Changing a nanobody against a DUF2829 domain-containing protein

The starting design is a 117-residue nanobody (VHH) modelled against a largely helical patch of a DUF2829 domain-containing protein from Bacillota. All structures here come from a model, and binding effects are predicted by scoring them rather than measured.

Target sequence: MKFERAFKFMQAGEKIKLPSWGGYWYWDDEKKTVIMHTKDGKEMDIRETERVIYTLSNIFDDGWVLADEENCPELGGVATFGFDEAVKYLKRGFKVKRKGWNGKDQYIELATNVSFKTPNDEVINVDHADMGNKAVAFHGTSGIQLGWLVSQSDMLSNDWIFVED

Starting nanobody: EVQLVESGGGLVQPGGSLRLSCAASGGTISNSIMGWFRQAPGKEREFVAAIVQTYGIPAYADSVKGRFTISADNSKNTAYLQMNSLKPEDTAVYYCAKLDRAKRWDWGQGTLVTVSS

Here is the predicted structure of the unmutated complex.
Amino acid sequence: MKFERAFKFMQAGEKIKLPSWGGYWYWDDEKKTVIMHTKDGKEMDIRETERVIYTLSNIFDDGWVLADEENCPELGGVATFGFDEAVKYLKRGFKVKRKGWNGKDQYIELATNVSFKTPNDEVINVDHADMGNKAVAFHGTSGIQLGWLVSQSDMLSNDWIFVED
Amino acid sequence: EVQLVESGGGLVQPGGSLRLSCAASGGTISNSIMGWFRQAPGKEREFVAAIVQTYGIPAYADSVKGRFTISADNSKNTAYLQMNSLKPEDTAVYYCAKLDRAKRWDWGQGTLVTVSS
């Protein structure tokens, strides 16, 4: 939602955040200001921030959500990210998934050193001009699929999360 | 094209007051972050104050907190900086700035404030 709408919810007693945040903002009715609850559990009046322009420029983001125990680390939840960040994390060796995937233990990870054996017992090492010997592995309910088929929904979603080991 | 015109700068004694004005034209301030920055000779431009006009949320640099007050008047399309208890360290060229939704900056030409006895 746009900040104008999120601000009205915040003044009504809700906590608001951007999806990637560990913390949240809320309204202090006595001080008539926004209190920032940081990812480190510290509370700060927004008027006291050292990085004023960076902090206030968040009002131009259209991705505001209500903060809760599902989406906010400081409330016991997990932060989410977009597909661009999911790909960066994949390349770093992290396991990632969509929060909205319904299958238990579904996730993607980067496979490296990919090879296969032919029926004639020959080992072929994968080597591609662009990908080298790498592939994206999808861990699904029916097993592992080497060569994950990304959808437009997966690419355009902002509900990507880490999978803990 | 947005244009910002500052006024109200001048020479003032320590402990004195000045009110700076920033009149905007070619665009409204109501959906913007309005700010004041300053640059002393031989120093980099530094943040002074900002206000999120629609929500009335002001913020200040530590060096001016309690002495300066930022405000804005949507009906006049103008931002203000009330500067009280001025110190020699406040001597600088003061710039009005507007940050819009596209994160584009518009800057004024600056107004000189000199605090000297």

Numbering is sequential along each chain, not by an antibody scheme. In the binder's CDR1, I33 rests against target L56, S57 and F60. In CDR2, V52 meets target L56 and I59, while Y55 lies against target F3, E4, F7 and I59. Binder P58 and A59 touch target R47, and A59 also reaches target V52.

In CDR3, L99 and R101 contact target F60, R101 forms a salt bridge with target D62, and W105 meets target I53. From the framework, F47 covers target V52 and I53, and K65 pairs with target E48. Each mutant is made from and compared with the baseline, the best design so far.

What happens with T54N, in the binder's CDR2?

Result: The change is predicted to improve binding, and this mutant becomes the baseline. Neither threonine nor asparagine holds a steady contact with the target, but nearby binder I57 gains one with target R47. Asparagine is common in turns, so it may act through the shape of the loop.

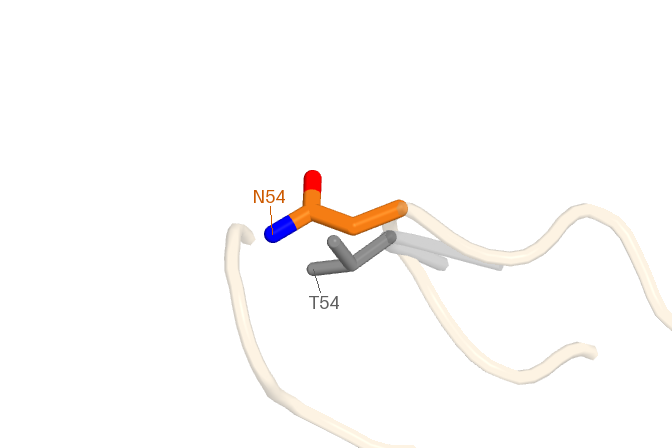
T54N, with the old side chain gray and the new one orange; target residues, blue in the close-ups, are too distant to appear here. Here and below, any dashes link polar atoms that lie close in one sampled model; the text goes by what most predictions agree on, which may be fewer bonds.

How does a mutant with V52Y and I57E in CDR2 and K103H in CDR3 fare?

Result: It is far inferior by the score and is dropped. In the baseline, binder V52 contacts target L56 and I59, I57 leans on target R47, and K103 grazes target S57. The mutant cannot be placed reliably. Tyrosine may crowd a space that suits valine, but the three changes cannot be separated.

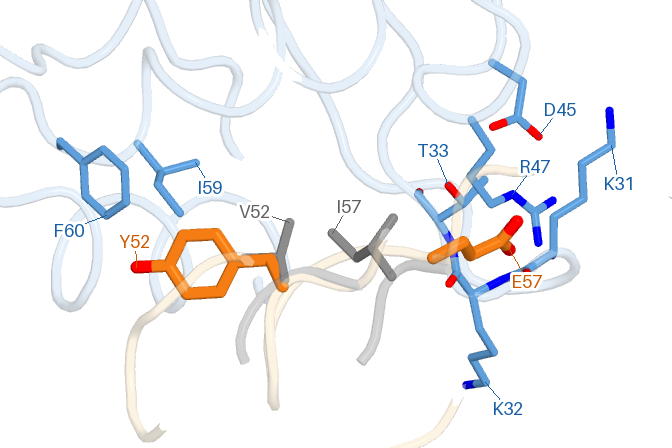
V52Y and I57E overlaid on the baseline pose, with target residues including D45, R47, I59 and F60.

What does exchanging one ring for another, Y55H, do to the binder?

Result: The change is predicted to impair binding greatly, so Y55 stays. Tyrosine lies against target F3, E4 and F7, whereas the histidine mutant has no dependable placement. The smaller, more polar ring is probably a poorer partner for the target's phenylalanines.

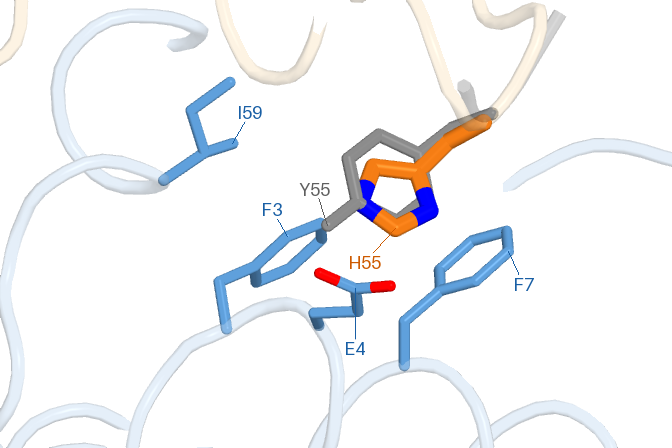
Y55H beside target F3, E4, F7 and I59.

What is the effect of A50T in CDR2?

Result: The mutant is about level by the score and is not kept. Alanine only brushes target I53, while threonine settles against target V52 and I53. Binder Y55 also gains a hydrogen bond to the backbone of target E4. The cost of putting a hydroxyl beside nonpolar side chains may offset these gains.

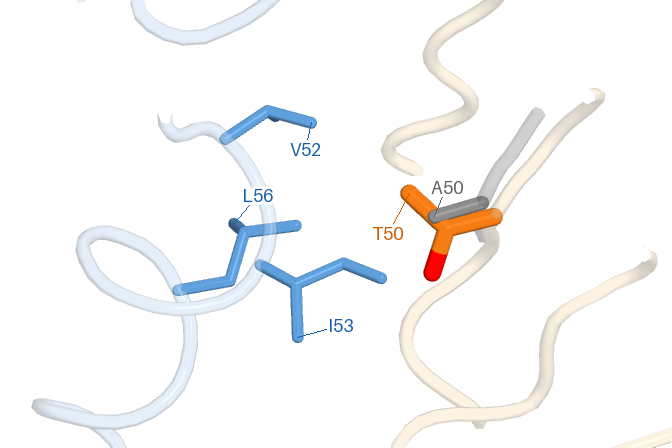
A50T with target V52, I53 and L56.

And if I57F puts an aromatic ring further along CDR2?

Result: Predicted binding is essentially unchanged, and the baseline keeps I57. Isoleucine touches target R47, whereas phenylalanine meets target F7, V34, I46 and L56. These hydrophobic neighbours suit the ring chemically, so the contacts do not explain the lack of a gain.

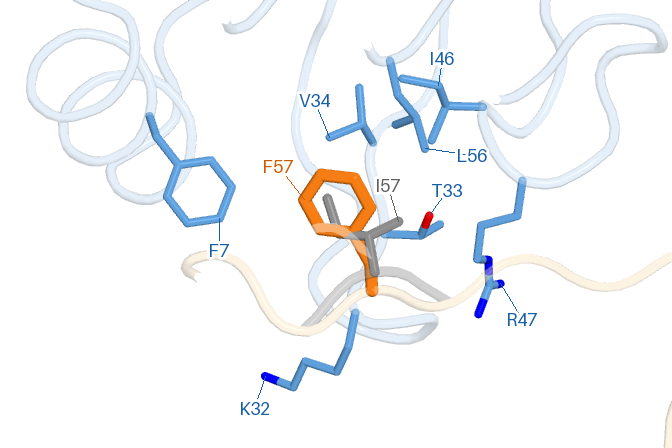
I57F among target residues including F7, V34, I46, R47 and L56.

What follows from changing all three binder loops with S32A, Y55V, L99Q and D100W?

Result: Together the changes are predicted to impair binding severely, and none is retained. Beforehand, binder Y55 contacts target F3, E4 and F7, and L99 contacts target F60, which S32 and D100 only skim. Afterwards, the binder's position is uncertain. Given Y55H, loss of the tyrosine is a plausible contributor, though it is not isolated here.

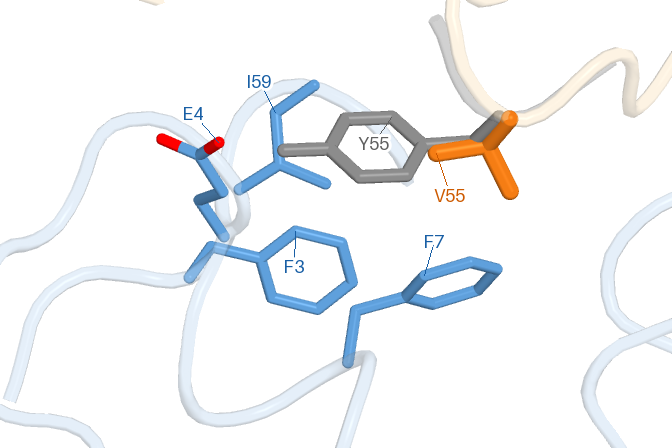
Y55V superimposed on the baseline pose, with target F3, E4, F7 and I59.

How does the binder respond to D100N alone, in CDR3?

Result: By the score this mutant is far inferior, and D100 remains. Aspartate makes only glancing contact with target F60, yet its similarly sized amide leaves no reliable model of the complex. That contact does not explain the loss. The negative charge may instead help hold CDR3 in shape.

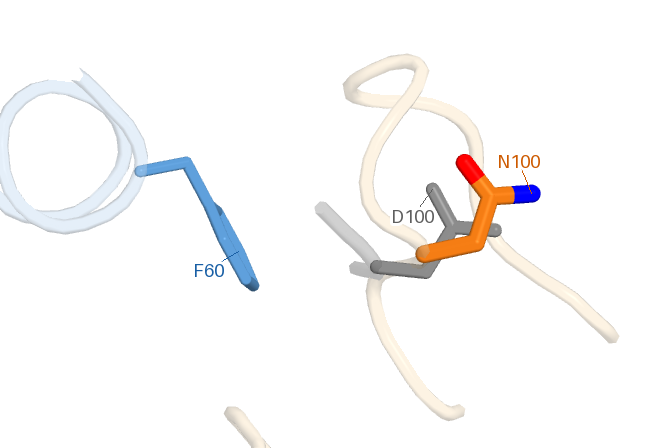
D100N next to target F60.

What about adding a charge to CDR2 with A59E?

Result: This change is predicted to impair binding sharply and is discarded. Alanine fits against target R47 and V52, but with glutamate the binder finds no clear position. Although R47 might seem to offer a salt bridge, target E48 is also near, and the site may be too tight for a long, charged side chain.

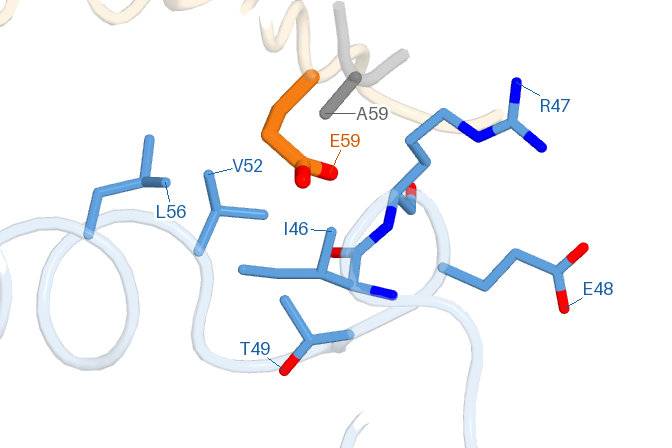
A59E with target I46, R47, E48, T49, V52 and L56.

Does N31K in CDR1 alter the prediction?

Result: The score hardly moves, and the baseline stands. Both asparagine and lysine make only marginal contact with target F60, which suggests a position on the rim of the interface.

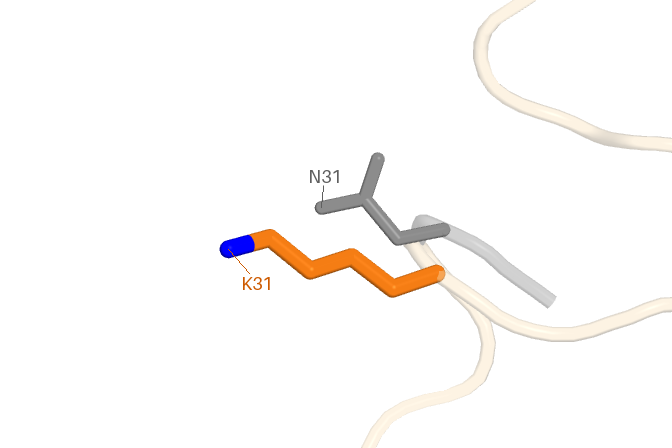
N31K, with no target residue near enough to draw.

What comes of R101I in CDR3?

Result: The mutant is inferior by the score, so R101 is retained. Isoleucine preserves the contact with target F60 but cannot form arginine's salt bridge to target D62. Binder I57 also loses touch with target R47. The charge pair appears to add something that nonpolar contact alone does not supply.

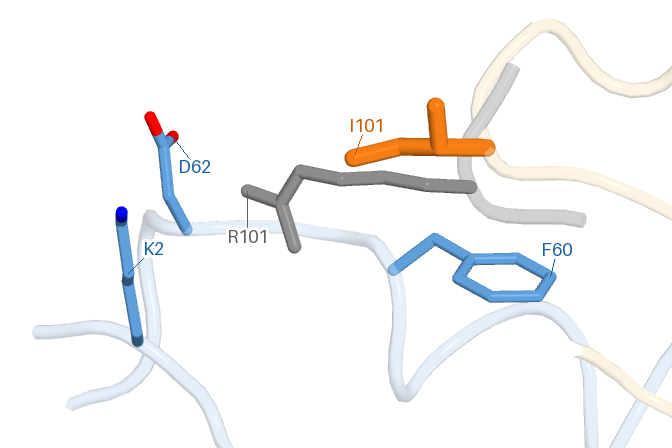
R101I with target K2, F60 and D62.

How does the binder change D100Y compare with the baseline?

Result: It is predicted to impair binding heavily and is set aside. Aspartate's faint contact with target F60 gives way to a complex too uncertain to interpret. Since both a small amide and a large ring fare badly, the carboxylate itself probably matters.

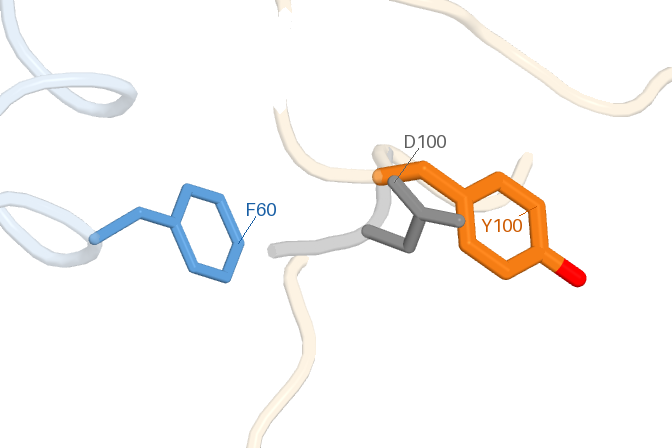
D100Y alongside target F60.

What do Q53W, S54's introduction through N54S, and P58R do together in CDR2?

Result: The mutant is superior by the score, and all three changes enter the baseline. Binder positions 53 and 54 have no lasting target contact before or after, and position 58 just grazes target R47 as either proline or arginine. Elsewhere, binder I33 gains contact with target I59, while I57 loses target R47. A shift in how the loops sit may be responsible, but no single change can take the credit.

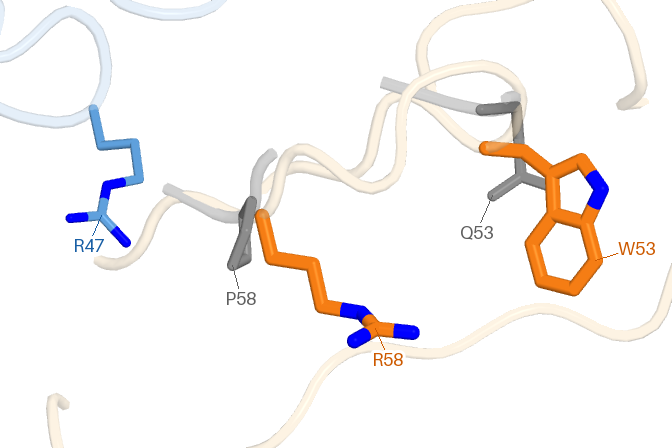
P58R and Q53W, with target R47.

What is the outcome of combining S32E, Y55W, A59I and L99H in the binder?

Result: This set is far inferior by the score and is not carried forward. Binder position 32 still only skims target F60. W55 keeps target F3, E4 and F7 but loses target I59, and binder I59 adds target L56 to alanine's contacts. Position 99 trades target F60 for S57. Binder F47 and A50 both lose target I53, suggesting that the combined changes ease the binder away from that hydrophobic residue.

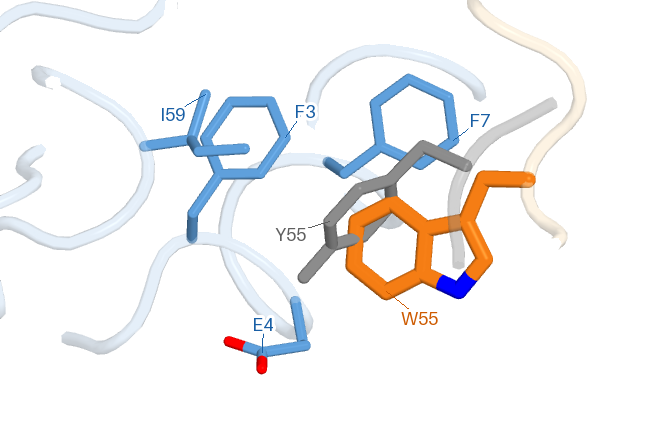
Y55W against target F3, E4, F7 and I59.

What if binder position 58 changes again, with R58I?

Result: Isoleucine is predicted to improve binding and joins the baseline. Like arginine, it scarcely reaches target R47, so the contacts offer no explanation. Removing a positive charge near R47 might help, as might a branched side chain that steadies the local backbone.

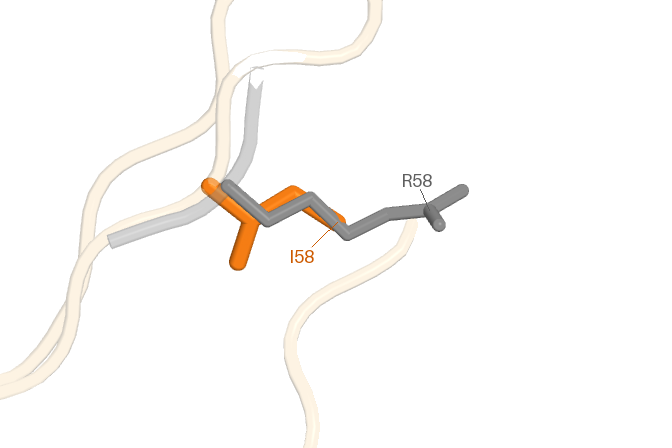
R58I, with no target residue within drawing range.

How do W53Q and S54N in CDR2 perform alongside L99M and W105F in CDR3?

Result: The combination is superior by the score and becomes the baseline. Binder positions 53 and 54 return to earlier residues, still without steady target contact. Where L99 only brushes target I53, S57 and F60, M99 nestles against target I53, Y54 and S57. F105 keeps tryptophan's contact with target I53 and adds target Y54.

Binder K103 also gains target F60, while Y55 loses a hydrogen bond to the backbone of target E4. Flexible methionine and a smaller ring may let CDR3 fit the helix more closely, although neither change is tested alone.

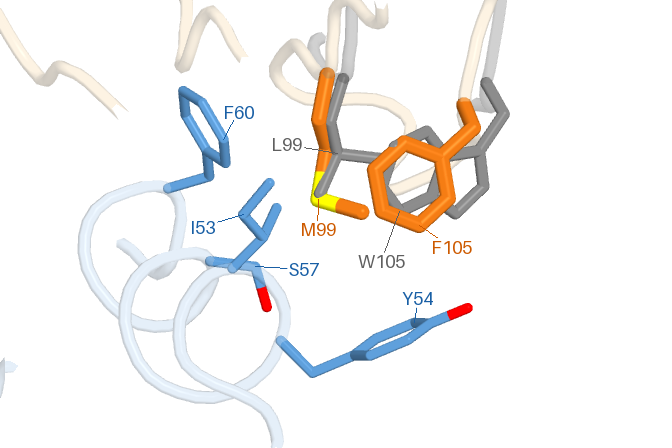
L99M and W105F with target I53, Y54, S57 and F60.

Where does a binder carrying I33Q, A50M, Y55W and R101L stand?

Result: It is far inferior by the score, leaving the baseline as it is. The mutant cannot be positioned with confidence, and every change alters an existing contact. Binder I33 spans target I53, L56, S57, I59 and F60, A50 meets target I53, and Y55 covers target F3, E4, F7 and I59. Binder R101 lies against target F60, hydrogen-bonds to its backbone and pairs with target D62. Polar glutamine in a hydrophobic site and the lost charge pair are plausible causes, but their shares are unknown.

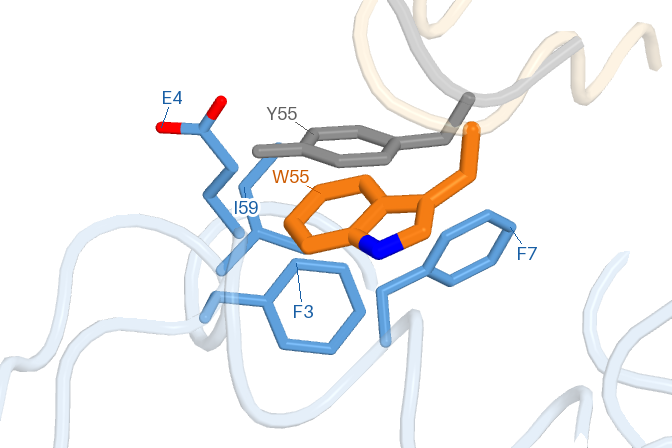
Y55W laid over the baseline pose, with target F3, E4, F7 and I59.

What happens when the binder takes Y55L, I57L, I58V and K103G?

Result: These changes are predicted to impair binding greatly and are not adopted. In the baseline, Y55 meets target F3, E4, F7 and I59, I57 touches target L56, and I58 grazes target R47. Binder K103 lies along target S57 and F60 and forms a salt bridge with target D61. No trustworthy arrangement emerges for the mutant. Losing the ring and the lysine may matter more than the two conservative changes.

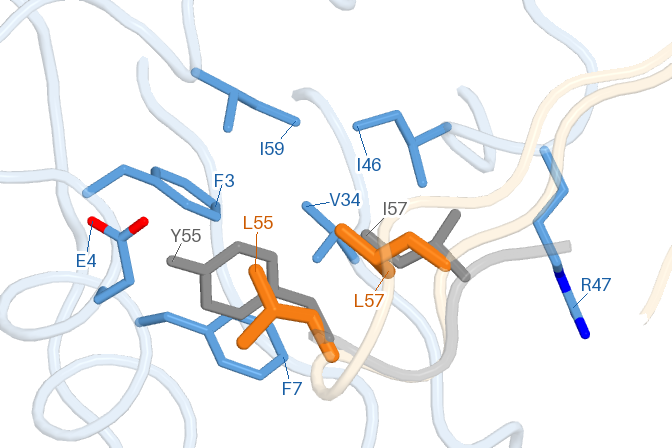
Y55L and I57L with target F3, E4, F7, V34, I46, R47 and I59.

The best design overall carries T54N, P58I, L99M and W105F, and it is far superior to the starting design by the score.

Final nanobody: EVQLVESGGGLVQPGGSLRLSCAASGGTISNSIMGWFRQAPGKEREFVAAIVQNYGIIAYADSVKGRFTISADNSKNTAYLQMNSLKPEDTAVYYCAKMDRAKRFDWGQGTLVTVSS

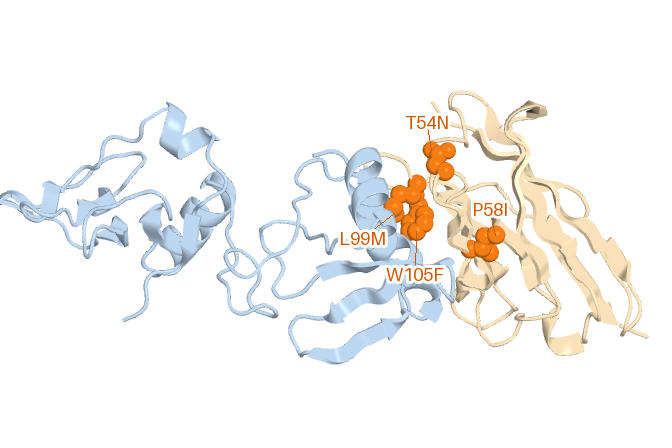
The whole final complex, with the target pale blue, the binder pale orange and the side chains that differ from the start as orange spheres.

The predictions favor a binder that covers the target's helical stretch from V52 to F60 with hydrophobic side chains. Binder I33 lies at the centre, supported by aromatic F37, F47 and F105, aliphatic V52 and I57, flexible M99, and small A50 and A59. Tyrosine is preferred at binder position 55, facing target F3 and F7. Around this core, positive binder residues meet target acids: K65 with E48, R101 with D62, and K103 with D61.

The predictions also favor binder N54, I58 and D100, despite their having little or no target contact. They argue against replacing Y55, neutralizing D100, putting glutamate at binder position 59 or removing the charge of R101. Extra contact alone, as with A50T or I57F, brings no predicted gain in binding.